The target was the YbgC/YbaW-family acyl-CoA thioester hydrolase from Rikenellaceae.

Target sequence: MLNGNQYYMITTPIQLRFNDIDIQGHMYNGQYQHIFDLGKNEYFERVLGIEHMDGEQTVVTASSTTNFYVPVGMKDSIVIRTSIERVGTKSFTVFQQMVDRNTGTVKADSRTVLVGWNAVAKESFSIPDQWREKIEREEHFTE

Starting binder sequence, the first template: QERRVERIVVFSKDASFDDLLDLLKSFIEVFKEEDDDEQVELLQRVYDVLKPNGNLDGFEEEEEDGRRYYYLNDGDVEFVLEYN

Predicted complex (target, then binder):
């Protein structure tokens, strides 16, 4: 159990596949996003208890910013660290790092802004109090 | 080797181009209400590229796992639009 350490983040081990790597030996740009999404899915399941999002209560990525520091190669042992750094009225920001488990090197990071979205009604919704409470508990948002 | 990618993602089955524009407008309003000027500006830039074009023709396109990606470049920033 982490004791409120600001470095605590939910960690998702990743098994790299041969097709994740381009001819220069670097991970494809689109594969970074897919791998980060695996971390988001684990966070949602473990923290929010969400096994399934339906069309009336989903989230949609409004934007994401990814910084690439060091290329990921096939021999790297990769984990994704995932946290939520902000919860707004209808949005929240997921912060993630792609880290070489053996060296501690941060290969990339990503900030993703998600909006609560009802895809049936085609309208945004306010982040449910239940989600907000669980996120605040996990992230130890200071009062 | 360091680079930054700004990605705009719209995930919607069977959405039309007009649905995409409506979604972007909806998100712009969300972030106006949250006083998030940075997100408003980012989304407005993408909207201003897409609206006059009228469709997604002419943008570099990739398809992977039933999702489509459109690449928009604006200066040294790469926007990646994900569309299902």
């Amino acid at each position: 159990m982490l004791n409120g350490n600001q470095y605590y983040m939910i960690t998702t081990p990743i098994q790299l596949r041969f097709n994740d790597i381009d001819i220069q030996g670097h991970m494809y740009n689109g594969q970074y996003q897919h791998i980060f999404d695996l971390g988001k899915n684990e966070y949602f399941e473990r923290v929010l208890g969400i096994e399934h999002m339906d069309g009336e209560q989903t989230v949609v990525t409004a934007s994401s910013t990814t910084n690439f520091y060091v290329p990921v190669g096939m021999k790297d042992s990769i984990v994704i660290r995932t946290s939520i750094e902000r919860v707004g009225t209808k949005s929240f920001t997921v912060f993630q790092q792609m880290v070489d488990r053996n060296t501690g090197t941060v290969k990339a990071d990503s900030r993703t802004v998600l909006v609560g979205w009802n895809a049936v009604a085609k309208e945004s919704f306010s982040i449910p109090d239940q989600w907000r409470e669980k996120i605040e508990r996990e992230e130890h948002f200071t009062e | 080797q360091e680079r930054r990618v700004e990605r705009i993602v719209v995930f919607s089955k069977d959405a039309s181009f007009d649905d995409l524009l409506d979604l972007l407008k909806s998100f712009i309003e969300v972030f106006k209400e949250e006083d998030d000027d940075e997100q408003v500006e980012l989304l407005q830039r993408v909207y201003d590229v897409l609206k006059p074009n009228g469709n997604l023709d002419g943008f570099e396109e990739e398809e992977e796992d039933g999702r489509r990606y459109y690449y928009l470049n604006d200066g040294d920033v790469e926007f990646v639009l994900e569309y299902n």

The structures and effects described here were computed by a prediction model, not measured, and real binding may differ.

### V9F, F11Y, E34H and V80H

The first variant made four substitutions in the binder. In the template, V9 on the first strand lightly touched the target's V60, T61 and A62, while F11 and V80 had no steady contact. E34, on the first helix, formed a salt bridge with the target's R86 and hydrogen bonds to S91 and to the backbone of T89, K90 and S91. Once the four substitutions were introduced, the binder was predicted to become a much weaker one, and the template was kept. H34 held only G88 and T89, F9 rested on T61, and S26 lost its contact with W117. Losing the negative charge beside R86 probably contributed, though the four changes were not separated.

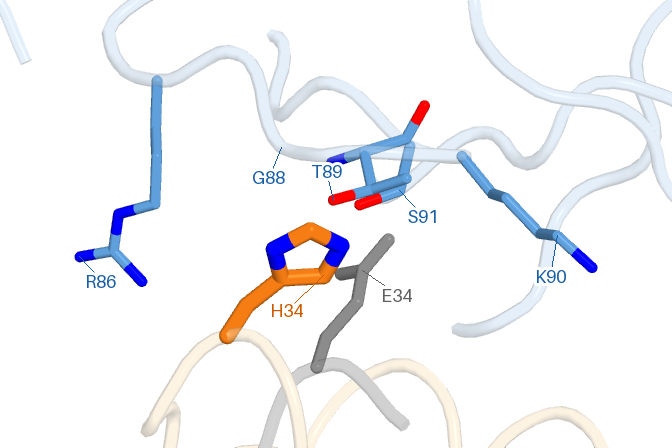
E34H with target residues R86, G88, T89, K90 and S91; the old side chain is gray, the new one orange and the target's residues blue. Throughout, dashed lines are the polar contacts of just the one model drawn; the text counts only contacts that most of the models share.

### E33I and E34R

This variant changed two neighboring acids on the binder's first helix. E33 formed a salt bridge with the target's K90, and E34 made the R86, T89, K90 and S91 contacts described above. The variant's grip on the target was predicted to be much looser than before, so the template stood. The model could not place this binder reliably, so no new contacts can be described. One plausible reason is charge: the pair lost two negative charges and gained a positive one next to the basic R86 and K90.

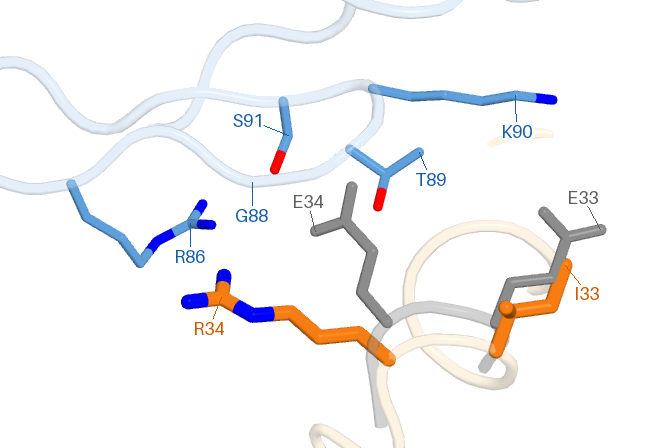
E34R and E33I, with the variant laid onto the earlier design's pose, near R86, G88, T89, K90 and S91.

### E6I and R7N

Both substitutions fell on the binder's first strand, which runs alongside a strand of the target. E6 hydrogen-bonded to the side chain of T65, and R7 lay against Q33 and S64 while pairing with S64 backbone to backbone. Scored against the running best, the variant was predicted to bind equivalently, and the template did not change. I6 now lay against S63 and took up the backbone pairing with S64, while N7 still met Q33 and S64. F11 also gained contact with V60. The preserved strand pairing may explain why so little changed.

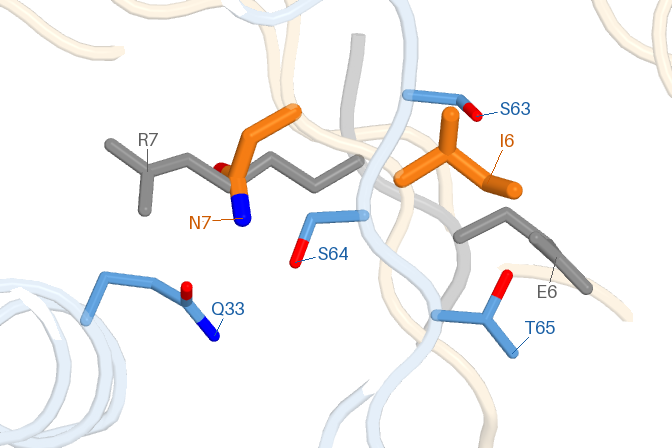
R7N and E6I beside target residues Q33, S63, S64 and T65.

### R7Q and L43H

Here R7 was exchanged again, together with L43 on the second helix, which had only brushed the target's A62. For the binder in complex with the target, the pair was predicted to be an affinity-enhancing change, and the variant became the new template. Q7 made less contact than R7 had, touching S64 only lightly. H43, however, settled against A62 and hydrogen-bonded to its backbone, while F27 lost its contact with W117. The new hydrogen bond, which leucine's side chain cannot make, is the likelier source of the gain, but the two substitutions were not tested apart.

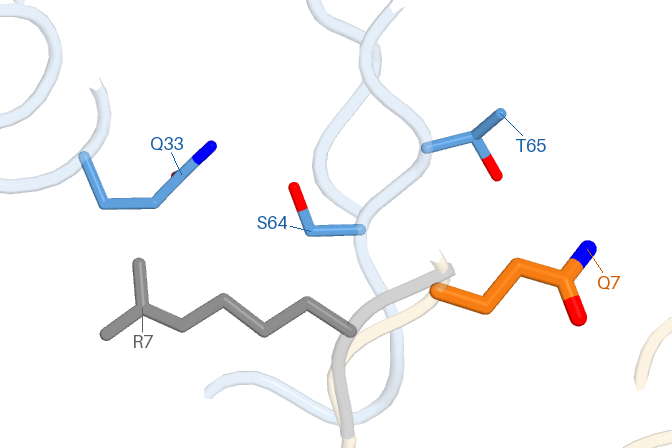
R7Q beside target residues Q33, S64 and T65.

### R4M, E6N, F31H and E34D

In the new template, R4 and E6 on the first strand made only light contacts, with T66 and N67 and with S64 and T65. F31 on the first helix was buried against A62, S91, V113 and V115, and E34 held the loop from G88 to S91. With all four substitutions introduced, the binder was predicted to become a weaker one, and the template was retained. M4 covered T65, N6 hydrogen-bonded to it, and D34 kept most of its predecessor's bonds. H31 only grazed A62, V113 and V115. Putting a more polar ring in this nonpolar pocket is a reasonable explanation, though not an isolated one.

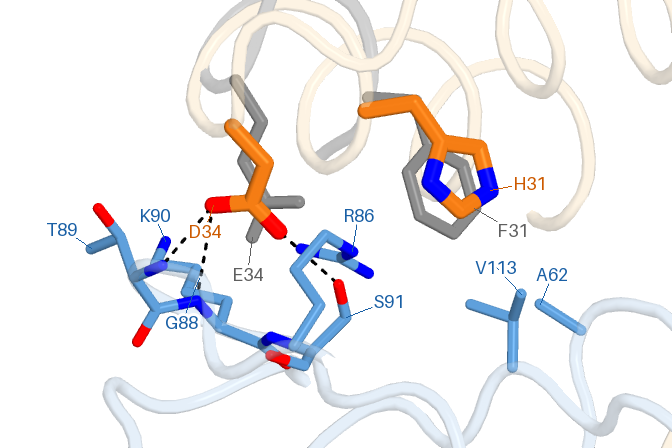
E34D and F31H near A62, R86, G88, T89, K90, S91 and V113.

### D35G and D36F

These substitutions altered the loop after the binder's first helix, where neither aspartate had a steady contact with the target. The variant's grip was predicted to be looser than before, and the template stayed in place. F36 reached R86 and V113, and Q7 and V30 gained contact with Q33 and V115. Against that, F31 let go of S91 and V115, and E34 lost its hydrogen bond to the backbone of S91. The contacts show both gains and losses, and do not settle why the balance was unfavorable.

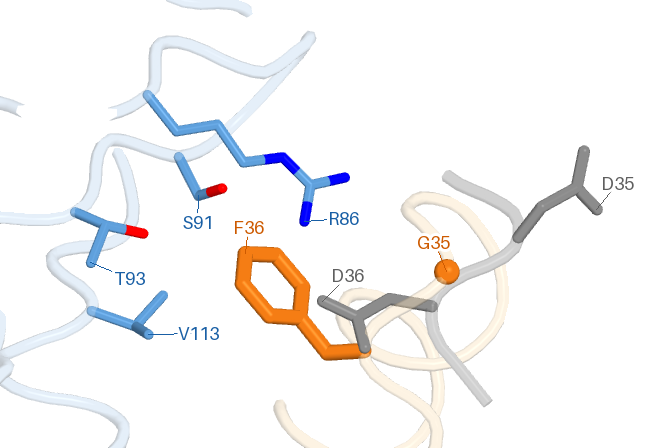
D36F and D35G near target residues R86, S91, T93 and V113.

### E34D and Q39A

E34D was tried again, this time with Q39A on the second helix. Q39 hydrogen-bonded to the target's S63, while E34 kept its network around T89, K90 and S91. Scored against the running best, the variant was predicted to bind worse, and the template was kept. D34 held only its hydrogen bond to the S91 side chain, and A39 touched nothing steadily. E33 also lost its salt bridge with K90. Alanine cannot replace glutamine's hydrogen bond, which may account for part of the loss.

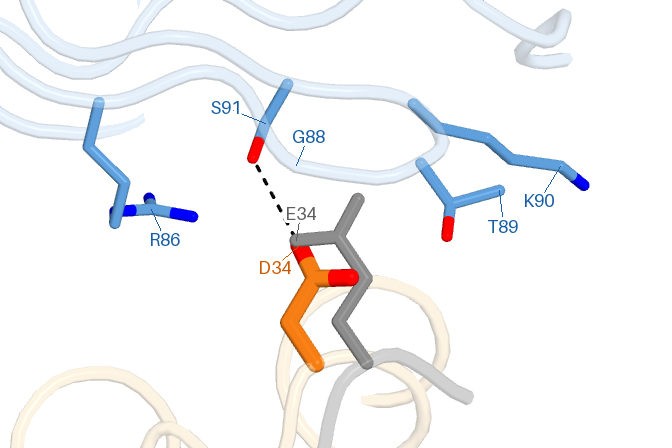
E34D near target residues R86, G88, T89, K90 and S91.

### R4N and V9I

Two first-strand residues with light contacts were exchanged: R4, which touched T66 and N67, and V9, which touched T61 and A62. For the binder in complex with the target, this was predicted to be an affinity-neutral change, so the template remained. N4 still brushed T66 and N67, and now F68 as well, while I9 still brushed A62. The contacts hardly moved, in keeping with the unchanged prediction.

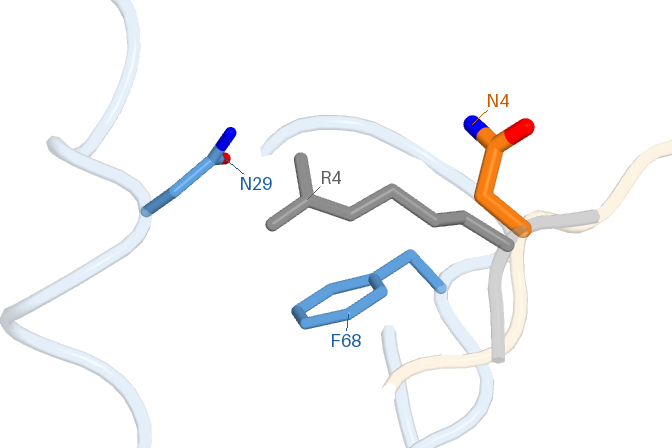
R4N near target residues N29 and F68.

### R3L and R4L

This variant replaced two adjacent arginines at the start of the first strand. R3 lightly touched the target's N67 and F68, and R4 lightly touched T66 and N67. Once both leucines were introduced, the binder was predicted to become a much weaker one, and the template was retained. No reliable placement emerged for the variant, so its contacts are unknown. The arginines' slight contacts do not explain so large an effect.

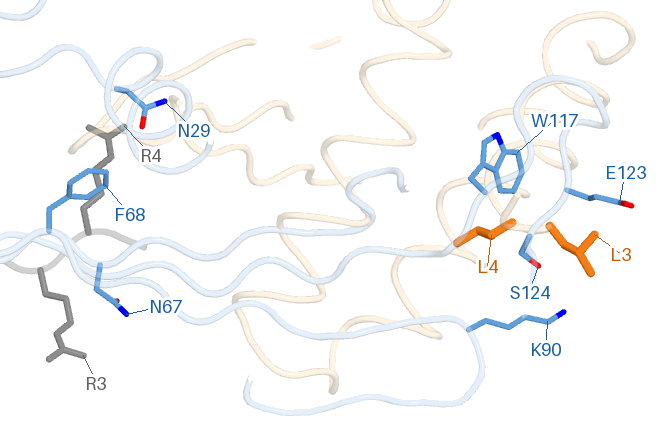
R3L and R4L, with the variant laid onto the earlier design's pose, near N29, N67, F68, K90, W117, E123 and S124.

### I8Q and V30R

I8, on the first strand, lay against the target's Q33, and V30, on the first helix, lay against K90. Both nonpolar residues were exchanged for polar ones. The variant's grip on the target was predicted to be much looser than before, and the template did not change. Again the model gave no dependable pose. R30 would have brought a positive charge close to K90, where like charges repel, but I8Q may also have contributed.

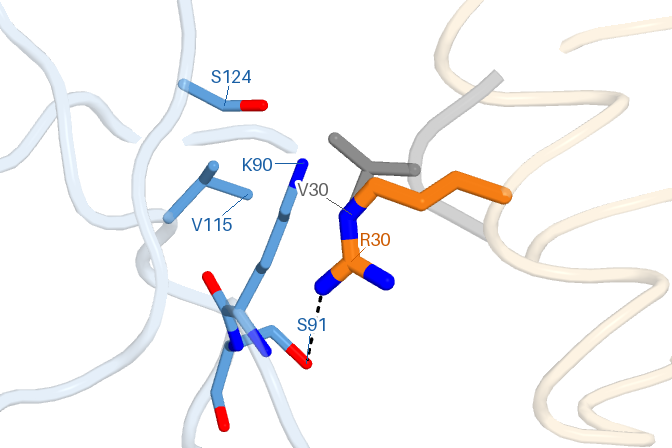
V30R near target residues K90, S91, V115 and S124.

### E34N and L42R

E34 still held the loop from G88 to S91, and L42 on the second helix grazed S63. Scored against the running best, this variant was predicted to bind worse, and the template stood. N34 merely grazed S91, and R42 made no steady contact. V30 gained V115, but F31 lost both S91 and V115. The shrunken network around position 34 is a likely cause, though L42R was changed at the same time.

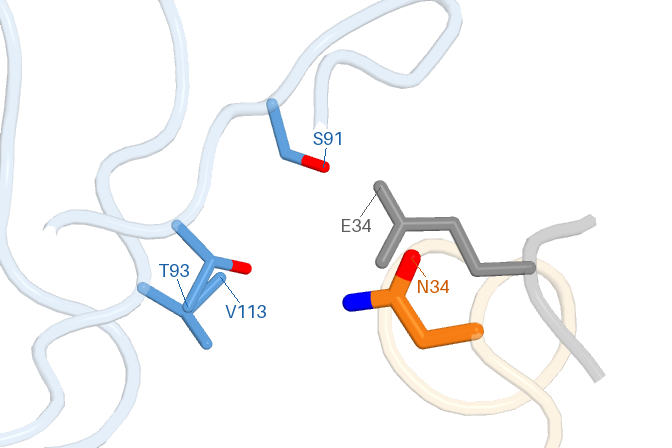
E34N, with the old binder laid onto the new pose, near target residues S91, T93 and V113.

### Q7Y, F11P, E34D and K51V

In the template, Q7 only touched S64, F11 and K51 had no steady contact, and E34 kept its usual network. For the binder in complex with the target, the four substitutions together were predicted to be an affinity-enhancing change, and the variant became the new template. Y7 lay against S64 and paired with it backbone to backbone, P11 met V60, and D34 kept every bond E34 had made. V9 gained a backbone pairing with A62, while D19 lost its salt bridge with K122. Tyrosine's larger surface may have helped anchor the strand, but no single substitution can be credited.

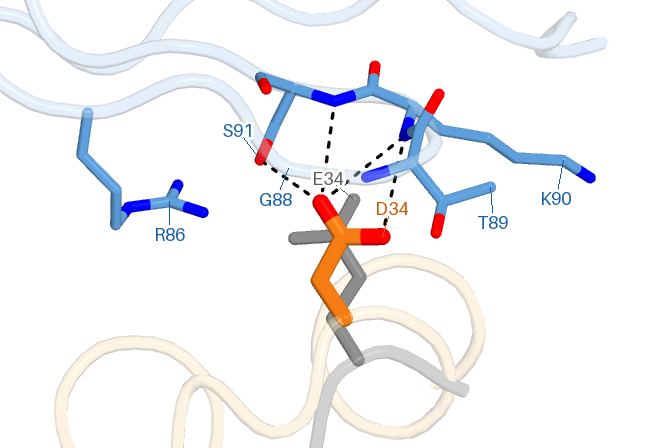
E34D near target residues R86, G88, T89, K90 and S91.

### V9A, V30S, L42F and E64D

In this template V9 covered T61 and paired with the backbone of A62, V30 covered K90 and V115, L42 grazed S63, and E64 on the second strand hydrogen-bonded to the backbone of G30. With all four changed, the binder was predicted to become a much weaker one, and the template was kept. S30 gave up K90 and V115 for a hydrogen bond to S124, and D64 lost G30. A9 and F42 still made contact, but D34 lost its bonds to the backbone of K90 and S91. The smaller side chains at positions 9 and 30 probably left less nonpolar surface covered.

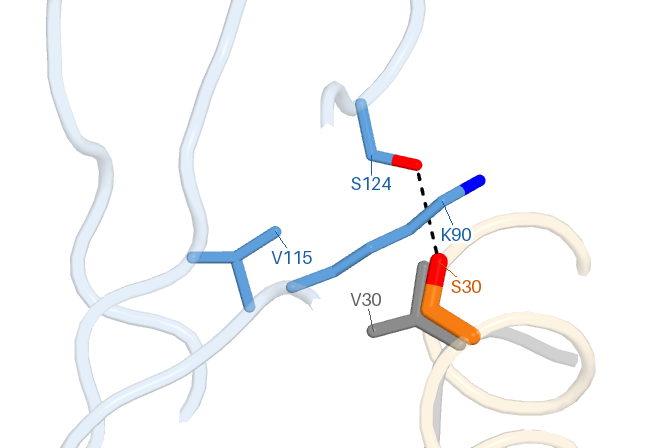
V30S near target residues K90, V115 and S124.

### L42I and H43L

Both substitutions lay on the second helix. L42 grazed S63, while H43 covered A62 and hydrogen-bonded to its backbone. The variant's grip was predicted to be much looser than before, and the template stayed. L43 only skimmed A62 and S63, and I42 skimmed T65. V9 lost its backbone pairing with A62, and V30 and E33 lost contacts with V115 and K90. The loss of histidine's hydrogen bond fits this result, although L42I was not tested alone.

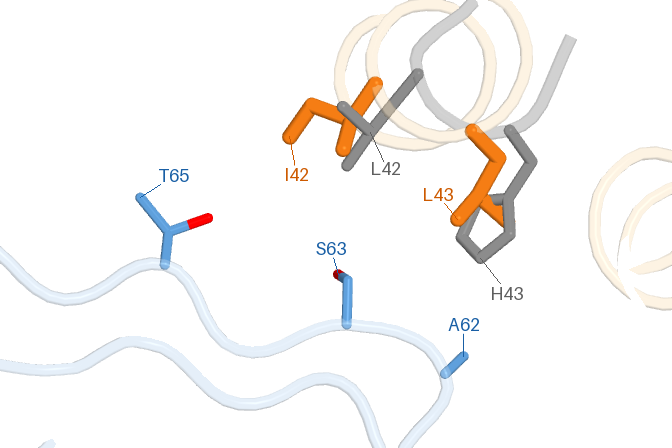
H43L and L42I near target residues A62, S63 and T65.

### V5T and D36F

V5 on the first strand paired with the backbone of T66 and covered F68. D36, in the loop after the first helix, now formed a salt bridge with R86. Scored against the running best, the variant was predicted to bind equivalently, and the template did not change. T5 only brushed S64 and T65, and the neighboring R3 lost its backbone pairing with F68. F36 covered R86 and V113, E6 bonded to S63, and V9 shifted its pairing to T61. These gains may have offset the losses.

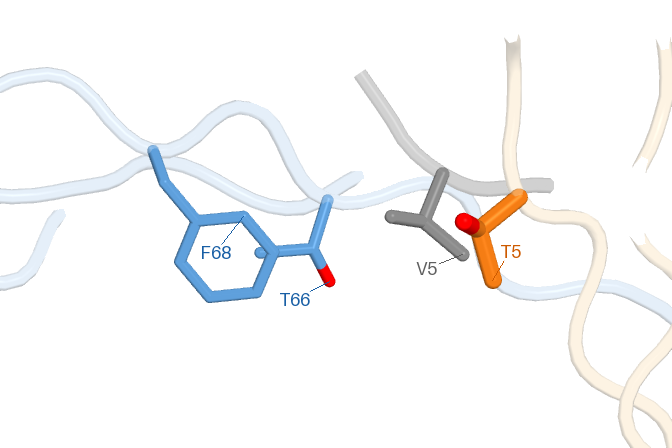
V5T near target residues T66 and F68.

### R3F, E33K, E64Q and R67L

R3 covered F68 and paired with its backbone, E33 formed a salt bridge with K90, E64 hydrogen-bonded to the backbone of G30, and R67 on the third strand formed a salt bridge with D37. For the binder in complex with the target, the combined substitutions were predicted to be an affinity-reducing change, and the template was retained. F3 kept both contacts with F68, but K33 and L67 made no steady contact and Q64 only grazed Y28 and G30. The lost charge pairs, with K33 now repelling K90, offer a likely reason.

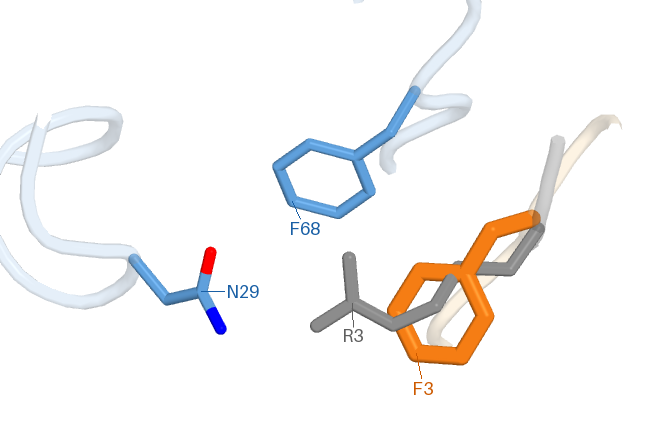
R3F near target residues N29 and F68.

### E6I and L20A

E6, on the first strand, lay against T65 and hydrogen-bonded to it, while L20 on the first helix had no steady contact with the target. Once the two substitutions were introduced, the binder was predicted to become a tighter one, and the variant became the new template. I6 still covered T65, without the hydrogen bond. V9 gained A62, and D65 gained H34. Isoleucine's nonpolar side chain may suit the methyl group of T65, but L20A could have acted indirectly.

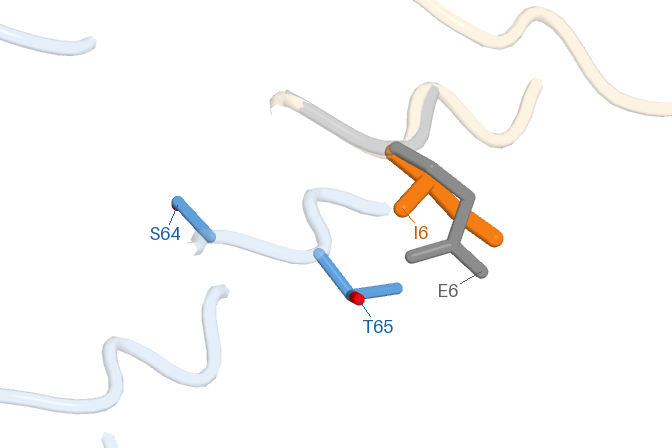
E6I near target residues S64 and T65.

### S26M, F31M, D34N and R67T

In the template, S26 grazed W117, F31 covered A62, V113 and V115, D34 held the loop from G88 to S91, and R67 formed its salt bridge with D37. The variant's grip on the target was predicted to be no tighter or looser than before, so the template remained. M26 covered W117, while M31 kept only V113. N34 preserved much of the loop network and added a backbone hydrogen bond to R86, but T67 lost D37. The fuller contact with W117 may have balanced the losses.

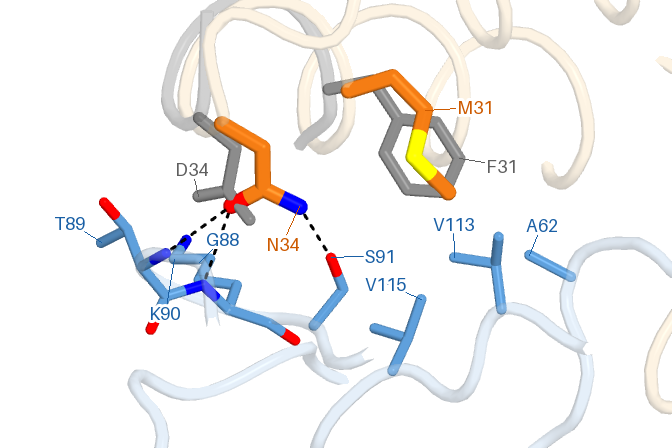
D34N and F31M near A62, G88, T89, K90, S91, V113 and V115.

### What this target wants from a binder

The overall best was the variant carrying E6I and L20A on top of the earlier accepted substitutions. It was predicted to bind far better than the starting design.

Final binder sequence: QERRVIYIVVPSKDASFDDALDLLKSFIEVFKEDDDDEQVELHQRVYDVLVPNGNLDGFEEEEEDGRRYYYLNDGDVEFVLEYN

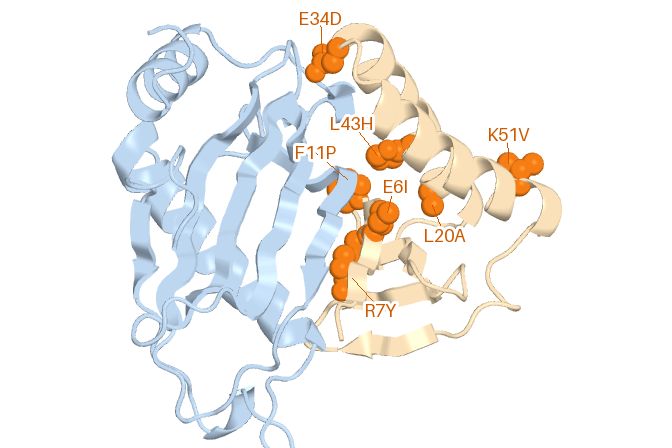
The whole final complex, with the target pale blue, the binder pale orange and the side chains that differ from the start shown as orange spheres.

The predictions favor a binder whose first strand pairs with the target from A62 to F68. Contact-making side chains suited positions 6 and 7, where isoleucine and tyrosine entered with improved variants. Arginine at 7 was dispensable. Position 9 appeared to accept valine or isoleucine, whereas phenylalanine and alanine appeared only in much weaker variants.

The first helix needs two kinds of side chain. F27, V30 and F31 cover the nonpolar patch of A62, V113, V115 and W117, with V30 also reaching K90. Polar replacements at 30 and 31 came with losses, while methionine at 31 was tolerated in one combination. Beside the basic R86 and K90, acids are favored at 33 and 34. Aspartate at 34 worked when it kept the full loop network, and asparagine gave mixed results. Basic residues at either position are best avoided.

On the second helix, H43 is favored for its hydrogen bond to the backbone of A62, and Q39 for its bond to S63. At the edge, E64 and R67 reach G30 and D37, but the evidence for needing them is weaker, since threonine at 67 was tolerated in one combination. Most substitutions were tested in groups, so these preferences are best treated as starting points for single-substitution tests.